Q: What chemical problem does this site on ribosome-binding factor A from Thermoprotei pose?

A: A binder has to cover greasy helical side chains, satisfy the backbone of an exposed strand, and accommodate the charged residues around both. All structures and binding changes here are computed predictions, not laboratory measurements.

Q: The target sequence is: MEKGILLNKLTRAEEALRKVVVPGYNIDVISSGIVSKLRISNDGRKLAVYLNFSSKEPACLFRRFISDTVWSTIAENIRDTLVNISLFDEVLVLDDSSESLLIQLE

The starting binder is: SLLKKIRKLGKKALEIIGVLLKNGLPAKIRFYDENNDIEIEVDEEGIVSIKINGRTFEVPTESAEDAEEIIEEAFELVEEIIESQ

Modelled complex:
Amino acid sequence: MEKGILLNKLTRAEEALRKVVVPGYNIDVISSGIVSKLRISNDGRKLAVYLNFSSKEPACLFRRFISDTVWSTIAENIRDTLVNISLFDEVLVLDDSSESLLIQLE
Amino acid sequence: SLLKKIRKLGKKALEIIGVLLKNGLPAKIRFYDENNDIEIEVDEEGIVSIKINGRTFEVPTESAEDAEEIIEEAFELVEEIIESQ
């Protein structure tokens, strides 16, 4: 397990997510602030993507305009994009503030 | 420049962080100017977080040595990002 590989995988995941657009808007999930953080497992095989789904932060006002059904679509699009780059065995999409699972890739 | 600070102080900062981690202490370093805000932190649980202008990467580690390696690689990543601006 090379440590530089872990950060490289995180950078590549972020780059891929910049291509994921919020349904109904012309903005990606990284630039919009919808994705709050990326955590990789120690062995590099698992990725957790945290979303500002239930955020109370005033600076994340964009989340207020996104309906519950759009959030599930966002989570699925994130999962699908990260499966396509073939870097991870498992991708979890979680709510950042509660750490509740929004979607799990098997 | 911020890049010169990171290059000049990074190795010394890594040595200090290494001492803190070997003693079971958390460590935090921050580099900033008017255009960038970079923070590298290792908490008491051994999770390395790298915050780059509002974006956060987290890497769990199992030892002080693992954390030092991640932080060294993080300095290199940060230099590449700043150079690309």

Each variant is built on and compared with the best design so far, the reference. What does F57W/I70L do?

A: It is more likely to bind, by the model, and becomes the reference. On the binder's fourth strand, Trp57 keeps phenylalanine's contacts with target Leu10, Thr11, Glu14 and Leu38 and also reaches Leu7. Leu70, on the binder's second helix, adds Leu7 to its contact with target Lys3. Binder Ile50 loses Leu7, and Pro60 loses a hydrogen bond to target Asn42. Fuller coverage of the leucine may outweigh these losses, though neither mutation can be credited alone.

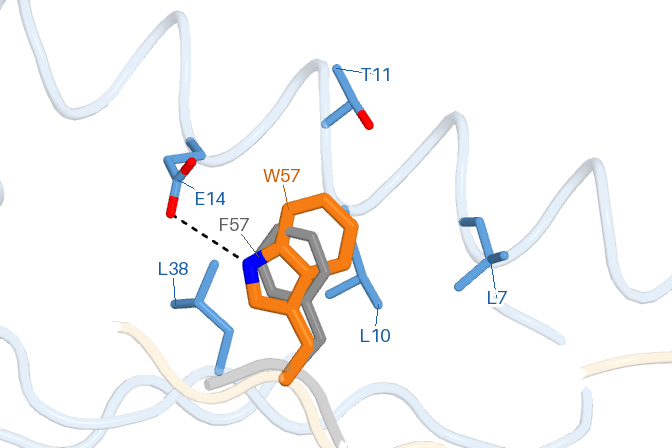
F57W beside target Leu7, Leu10, Thr11, Glu14 and Leu38, with the old side chain gray, the new one orange and target residues blue. Only one of the repeated predictions is pictured each time, with dashes for its possible hydrogen bonds; the description keeps to bonds found in a majority of the models.

Q: What about W57I/L70I?

A: The model finds binding far less likely and cannot place the binder with confidence. Ile70 was tolerated in the starting design, so suspicion falls on Ile57, probably too small to replace the ring.

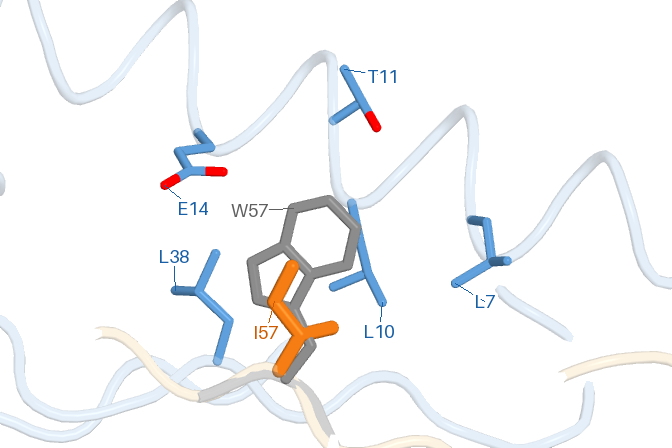
W57I with target Leu7, Leu10, Thr11, Glu14 and Leu38.

Q: And T56V/L77V?

A: Predicted binding becomes more likely, making this the reference. Binder Val56 keeps threonine's packing against target Lys37 and backbone hydrogen bond with Leu38, and adds backbone pairing with Ser36. On the binder's second helix, Leu77 only grazed target Leu7 and Thr11, whereas Val77 rests against Leu7. Either change could account for the gain.

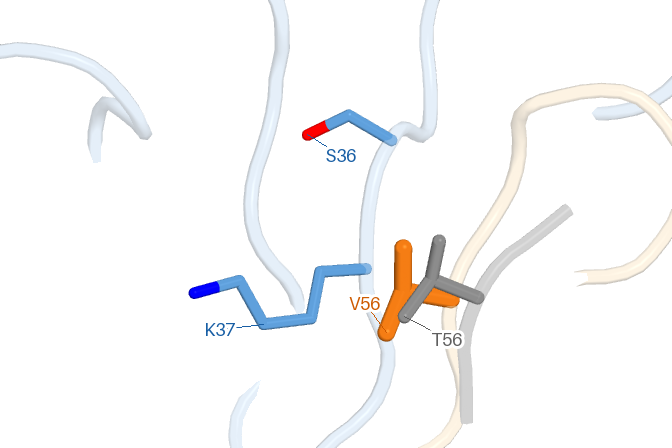
T56V with target Ser36 and Lys37.

Q: How does W57V fare?

A: It is far less likely to bind, by the model, and no reliable complex emerges. In the reference, binder Trp57 spans the target's helix and strand and hydrogen-bonds to Glu14. Valine has neither the reach nor the donor, and here the loss belongs to this position alone.

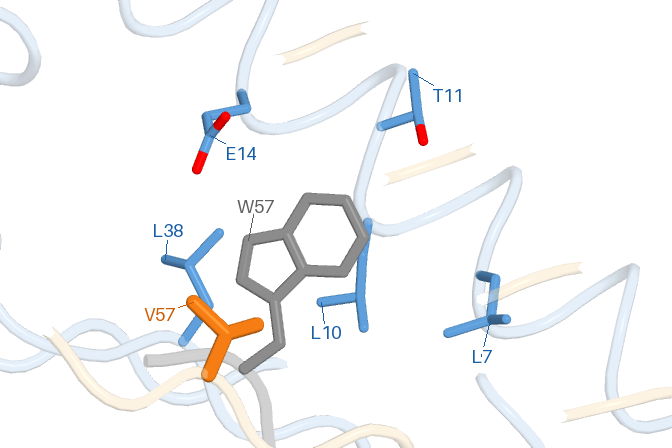
W57V laid onto the earlier design's pose, with target Leu7, Leu10, Thr11, Glu14 and Leu38.

Q: What happens with W57F/E69R?

A: The predicted chance of binding drops sharply. Binder Phe57 gives up target Leu7 and the Glu14 hydrogen bond, while Arg55 loses target Ile30 and Val56 loses Ser36. Neither residue at binder position 69 makes a steady contact, but arginine puts positive charge near target Lys3. The smaller ring and the reversed charge may both contribute.

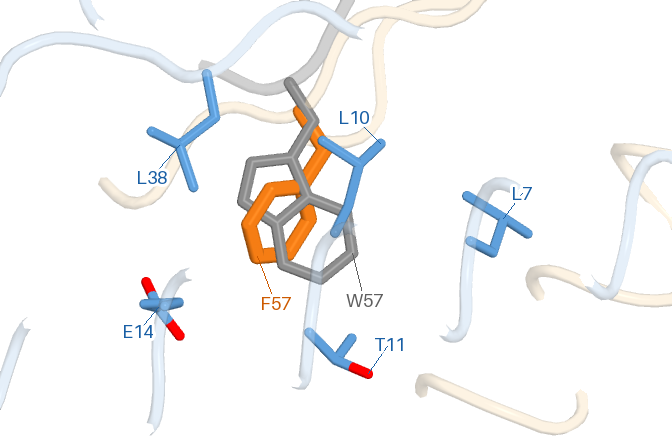
W57F with target Leu7, Leu10, Thr11, Glu14 and Leu38.

Q: And E58Y/E69A?

A: Binding is far less likely in the prediction, with no dependable placement. Binder Glu58 had formed salt bridges with target Lys37 and Arg39 while its backbone paired with Leu38 and Ile40. Glu69 had no steady partner, which points to position 58, although this pair cannot settle it.

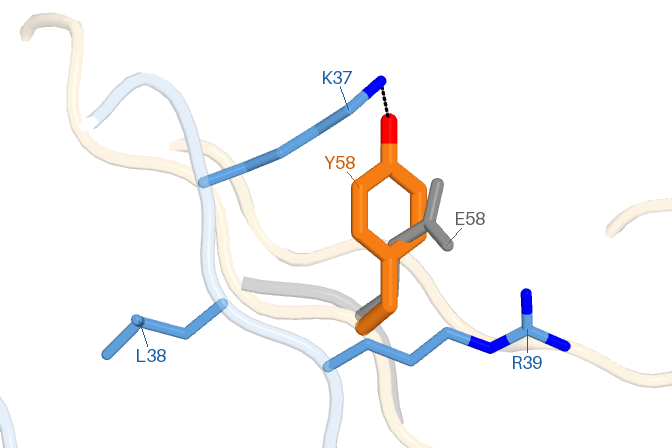
E58Y with target Lys37, Leu38 and Arg39.

Q: What does E58Y do alone?

A: It too is far less likely to bind, by the model, and the pose is again uncertain. This mutation is therefore enough to cause the loss. Tyrosine could still offer backbone hydrogen bonds, but presumably cannot replace a carboxylate beside the target's basic side chains.

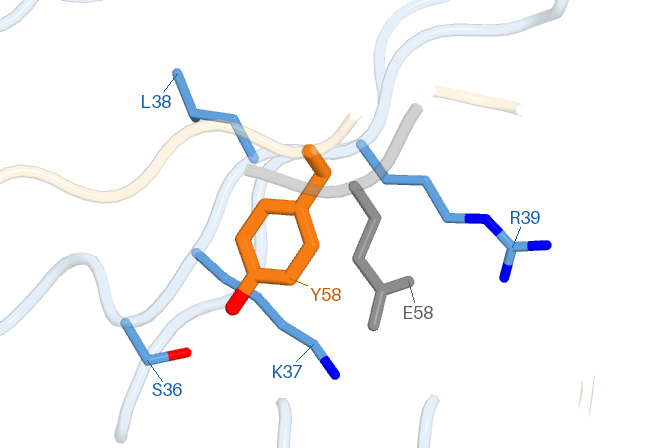
E58Y with target Ser36, Lys37, Leu38 and Arg39.

Q: What about E73N?

A: The model rates binding about as likely as before, so the reference stays. Asparagine, like glutamate, lies against target Gly4 from the binder's second helix, suggesting that this contact needs no charge.

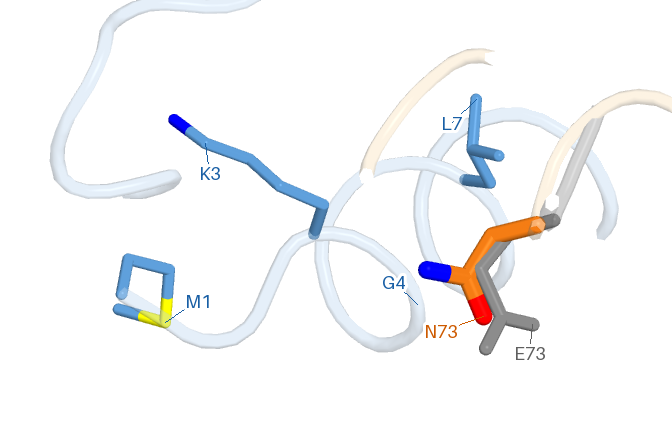
E73N with target Met1, Lys3, Gly4 and Leu7.

Q: And I50T/V56S?

A: This variant is predicted to be less likely to bind. Thr50, on the binder's third strand, loses isoleucine's faint touch on target Leu7. Binder Ser56 keeps the backbone pairing with target Ser36 and Leu38 but no longer packs against Lys37. Both mutations remove nonpolar surface, which may be the cost.

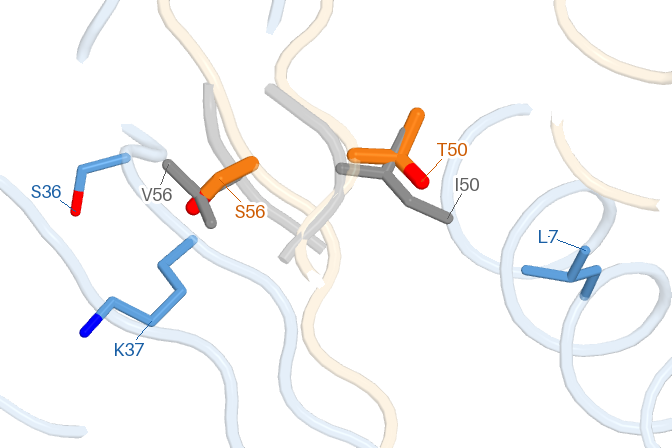
V56S and I50T with target Leu7, Ser36 and Lys37.

Q: How does P60E fare?

A: It is more likely to bind, by the model, and becomes the reference. Binder Glu60 keeps proline's contacts with target Ser41 and Asn42, adds packing against Arg39, and pairs its backbone with Ile40. Proline lacks a backbone NH, so replacing it plausibly extends the strand pairing, while the acid suits the basic surroundings. The gain comes despite lost backbone bonds to target Lys3 and Ser36.

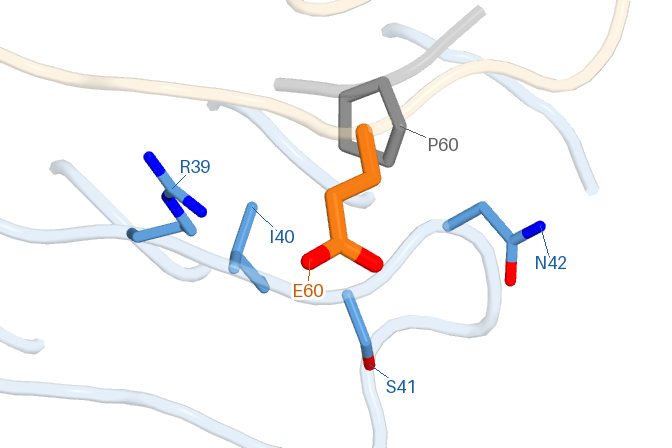
P60E with target Arg39, Ile40, Ser41 and Asn42.

Q: What about E58D/T61E?

A: Binding becomes far less likely, and the model settles on no convincing pose. Binder Asp58 keeps the charge but may be too short to bridge target Lys37 and Arg39. Thr61, in a binder loop, only brushed target Asn42, yet its replacement could share the blame.

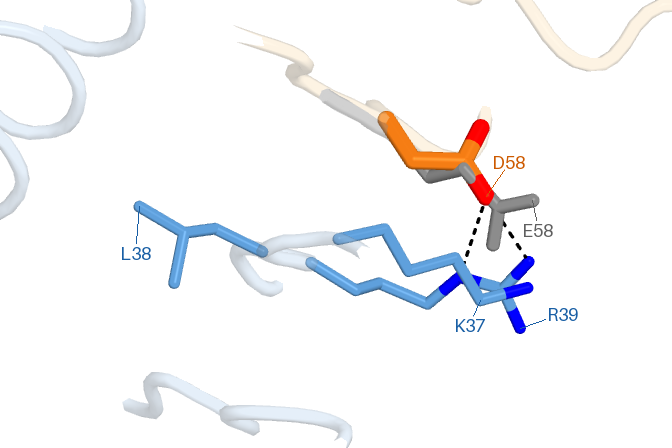
E58D with target Lys37, Leu38 and Arg39.

Q: And L9E/E73D?

A: The model considers it less likely to bind. Binder Asp73 trades glutamate's packing on target Lys3 and Gly4 for a hydrogen bond to the Gly4 backbone. Since the equally short asparagine was tolerated, length alone seems an unlikely cause. Binder position 9 has no steady target contact, but losing its leucine might unsettle the binder's first helix.

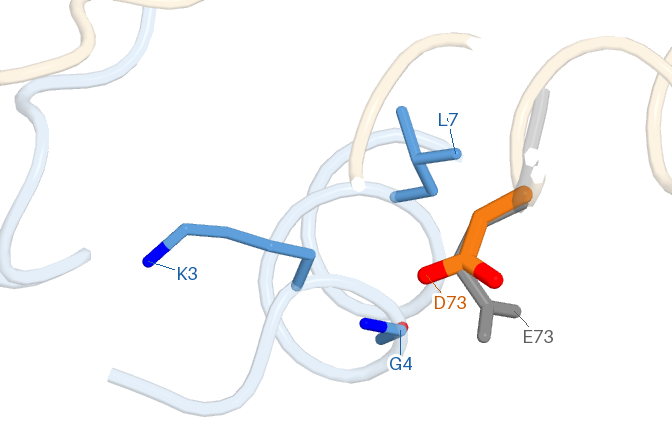
E73D with target Lys3, Gly4 and Leu7.

Q: What does I81V do?

A: The predicted likelihood of binding is essentially unchanged, and the reference stays. Neither side chain at this late position in the binder's second helix steadily touches the target.

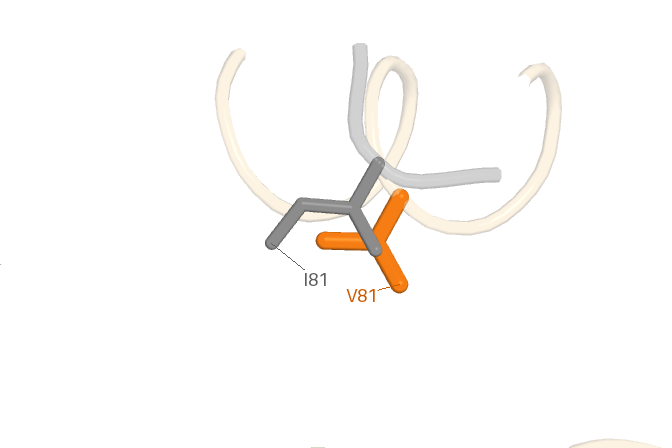
I81V, with no target residue close enough to be drawn.

Q: And K12E/D66E?

A: By the model, binding is less likely. Asp66, on the binder's second helix, had a salt bridge with target Lys3; the longer Glu66 merely grazes Asn42, and binder Leu70 also loses Lys3. That disturbance may matter, though so might the charge reversal at binder position 12, away from the interface.

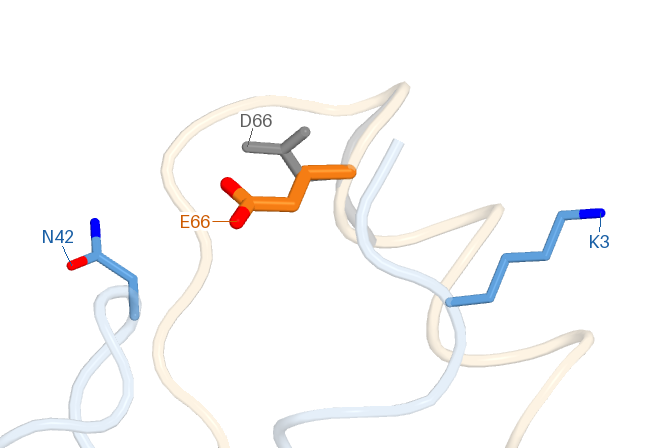
D66E with target Lys3 and Asn42.

Q: How about E60Q/D66H?

A: Its modelled chance of binding falls steeply. Binder Gln60 keeps the backbone bond with target Ile40 but loses packing on Arg39, Ser41 and Asn42. Binder His66 gives up the Lys3 salt bridge and only skims target Leu6 and Asn42. Removing both acids beside a basic surface is a plausible cause, with their shares unresolved.

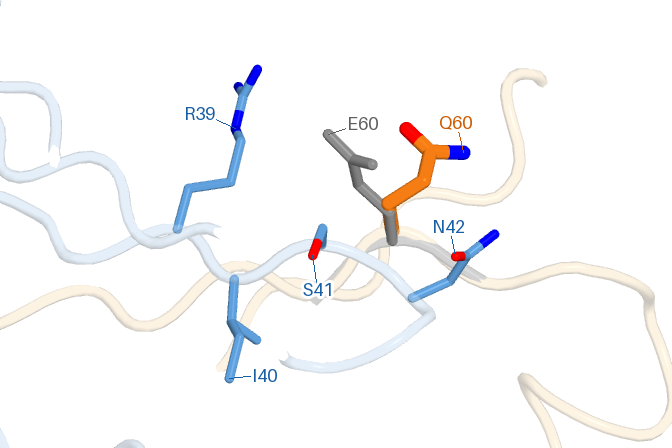
E60Q with target Arg39, Ile40, Ser41 and Asn42.

Q: And L70Q/V77L?

A: It is about as likely to bind, by the model, and is not carried forward. Binder Gln70 only brushes target Leu6 and Leu7, while Leu77 keeps Leu7 and Ile50 regains it. Trp57 loses Leu7 and Asp66 loses its Lys3 salt bridge, so neither contact appears indispensable. The contacts do not fully explain this tolerance.

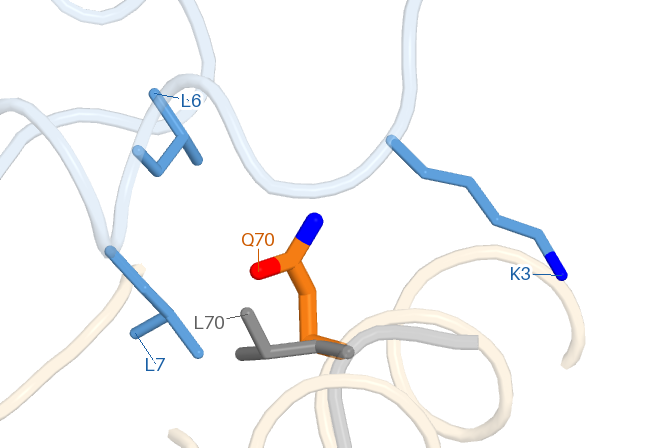
L70Q with target Lys3, Leu6 and Leu7.

Q: Which design is best overall?

A: The one carrying T56V/F57W/P60E/I70L/L77V, which has a confidently modelled interface and is predicted to be far more likely to bind than the start. Its sequence is: SLLKKIRKLGKKALEIIGVLLKNGLPAKIRFYDENNDIEIEVDEEGIVSIKINGRVWEVETESAEDAEELIEEAFEVVEEIIESQ

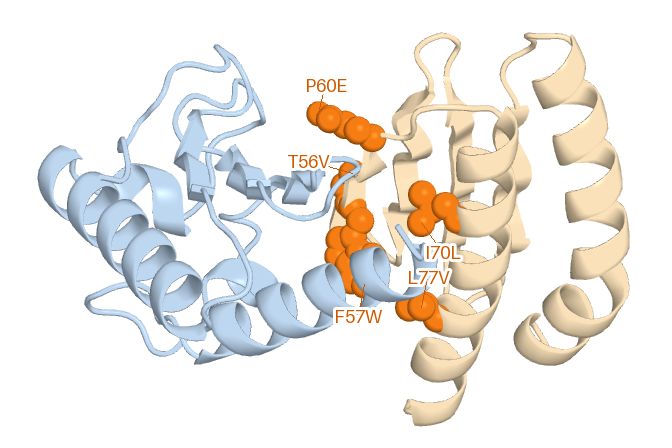
The whole final complex, with the target pale blue, the binder pale orange and side chains that differ from the start as orange spheres.

Q: What does this target want from a binder?

A: The predictions favor a strand, binder positions 56 to 60, paired with the target backbone at Leu38 and Ile40. They favor tryptophan at 57 to cover the patch around target Leu10 and Leu38, glutamate at 58 for Lys37 and Arg39, and glutamate over proline at 60. With less certainty, they favor valine at 56, nonpolar side chains around target Leu7, and aspartate at 66 near Lys3. Binder positions 70, 73, 77 and 81 accept some variation. The changes to avoid are small branched residues at 57, tyrosine and possibly aspartate at 58, and stripping several acids from the face that meets the target's lysines and arginine.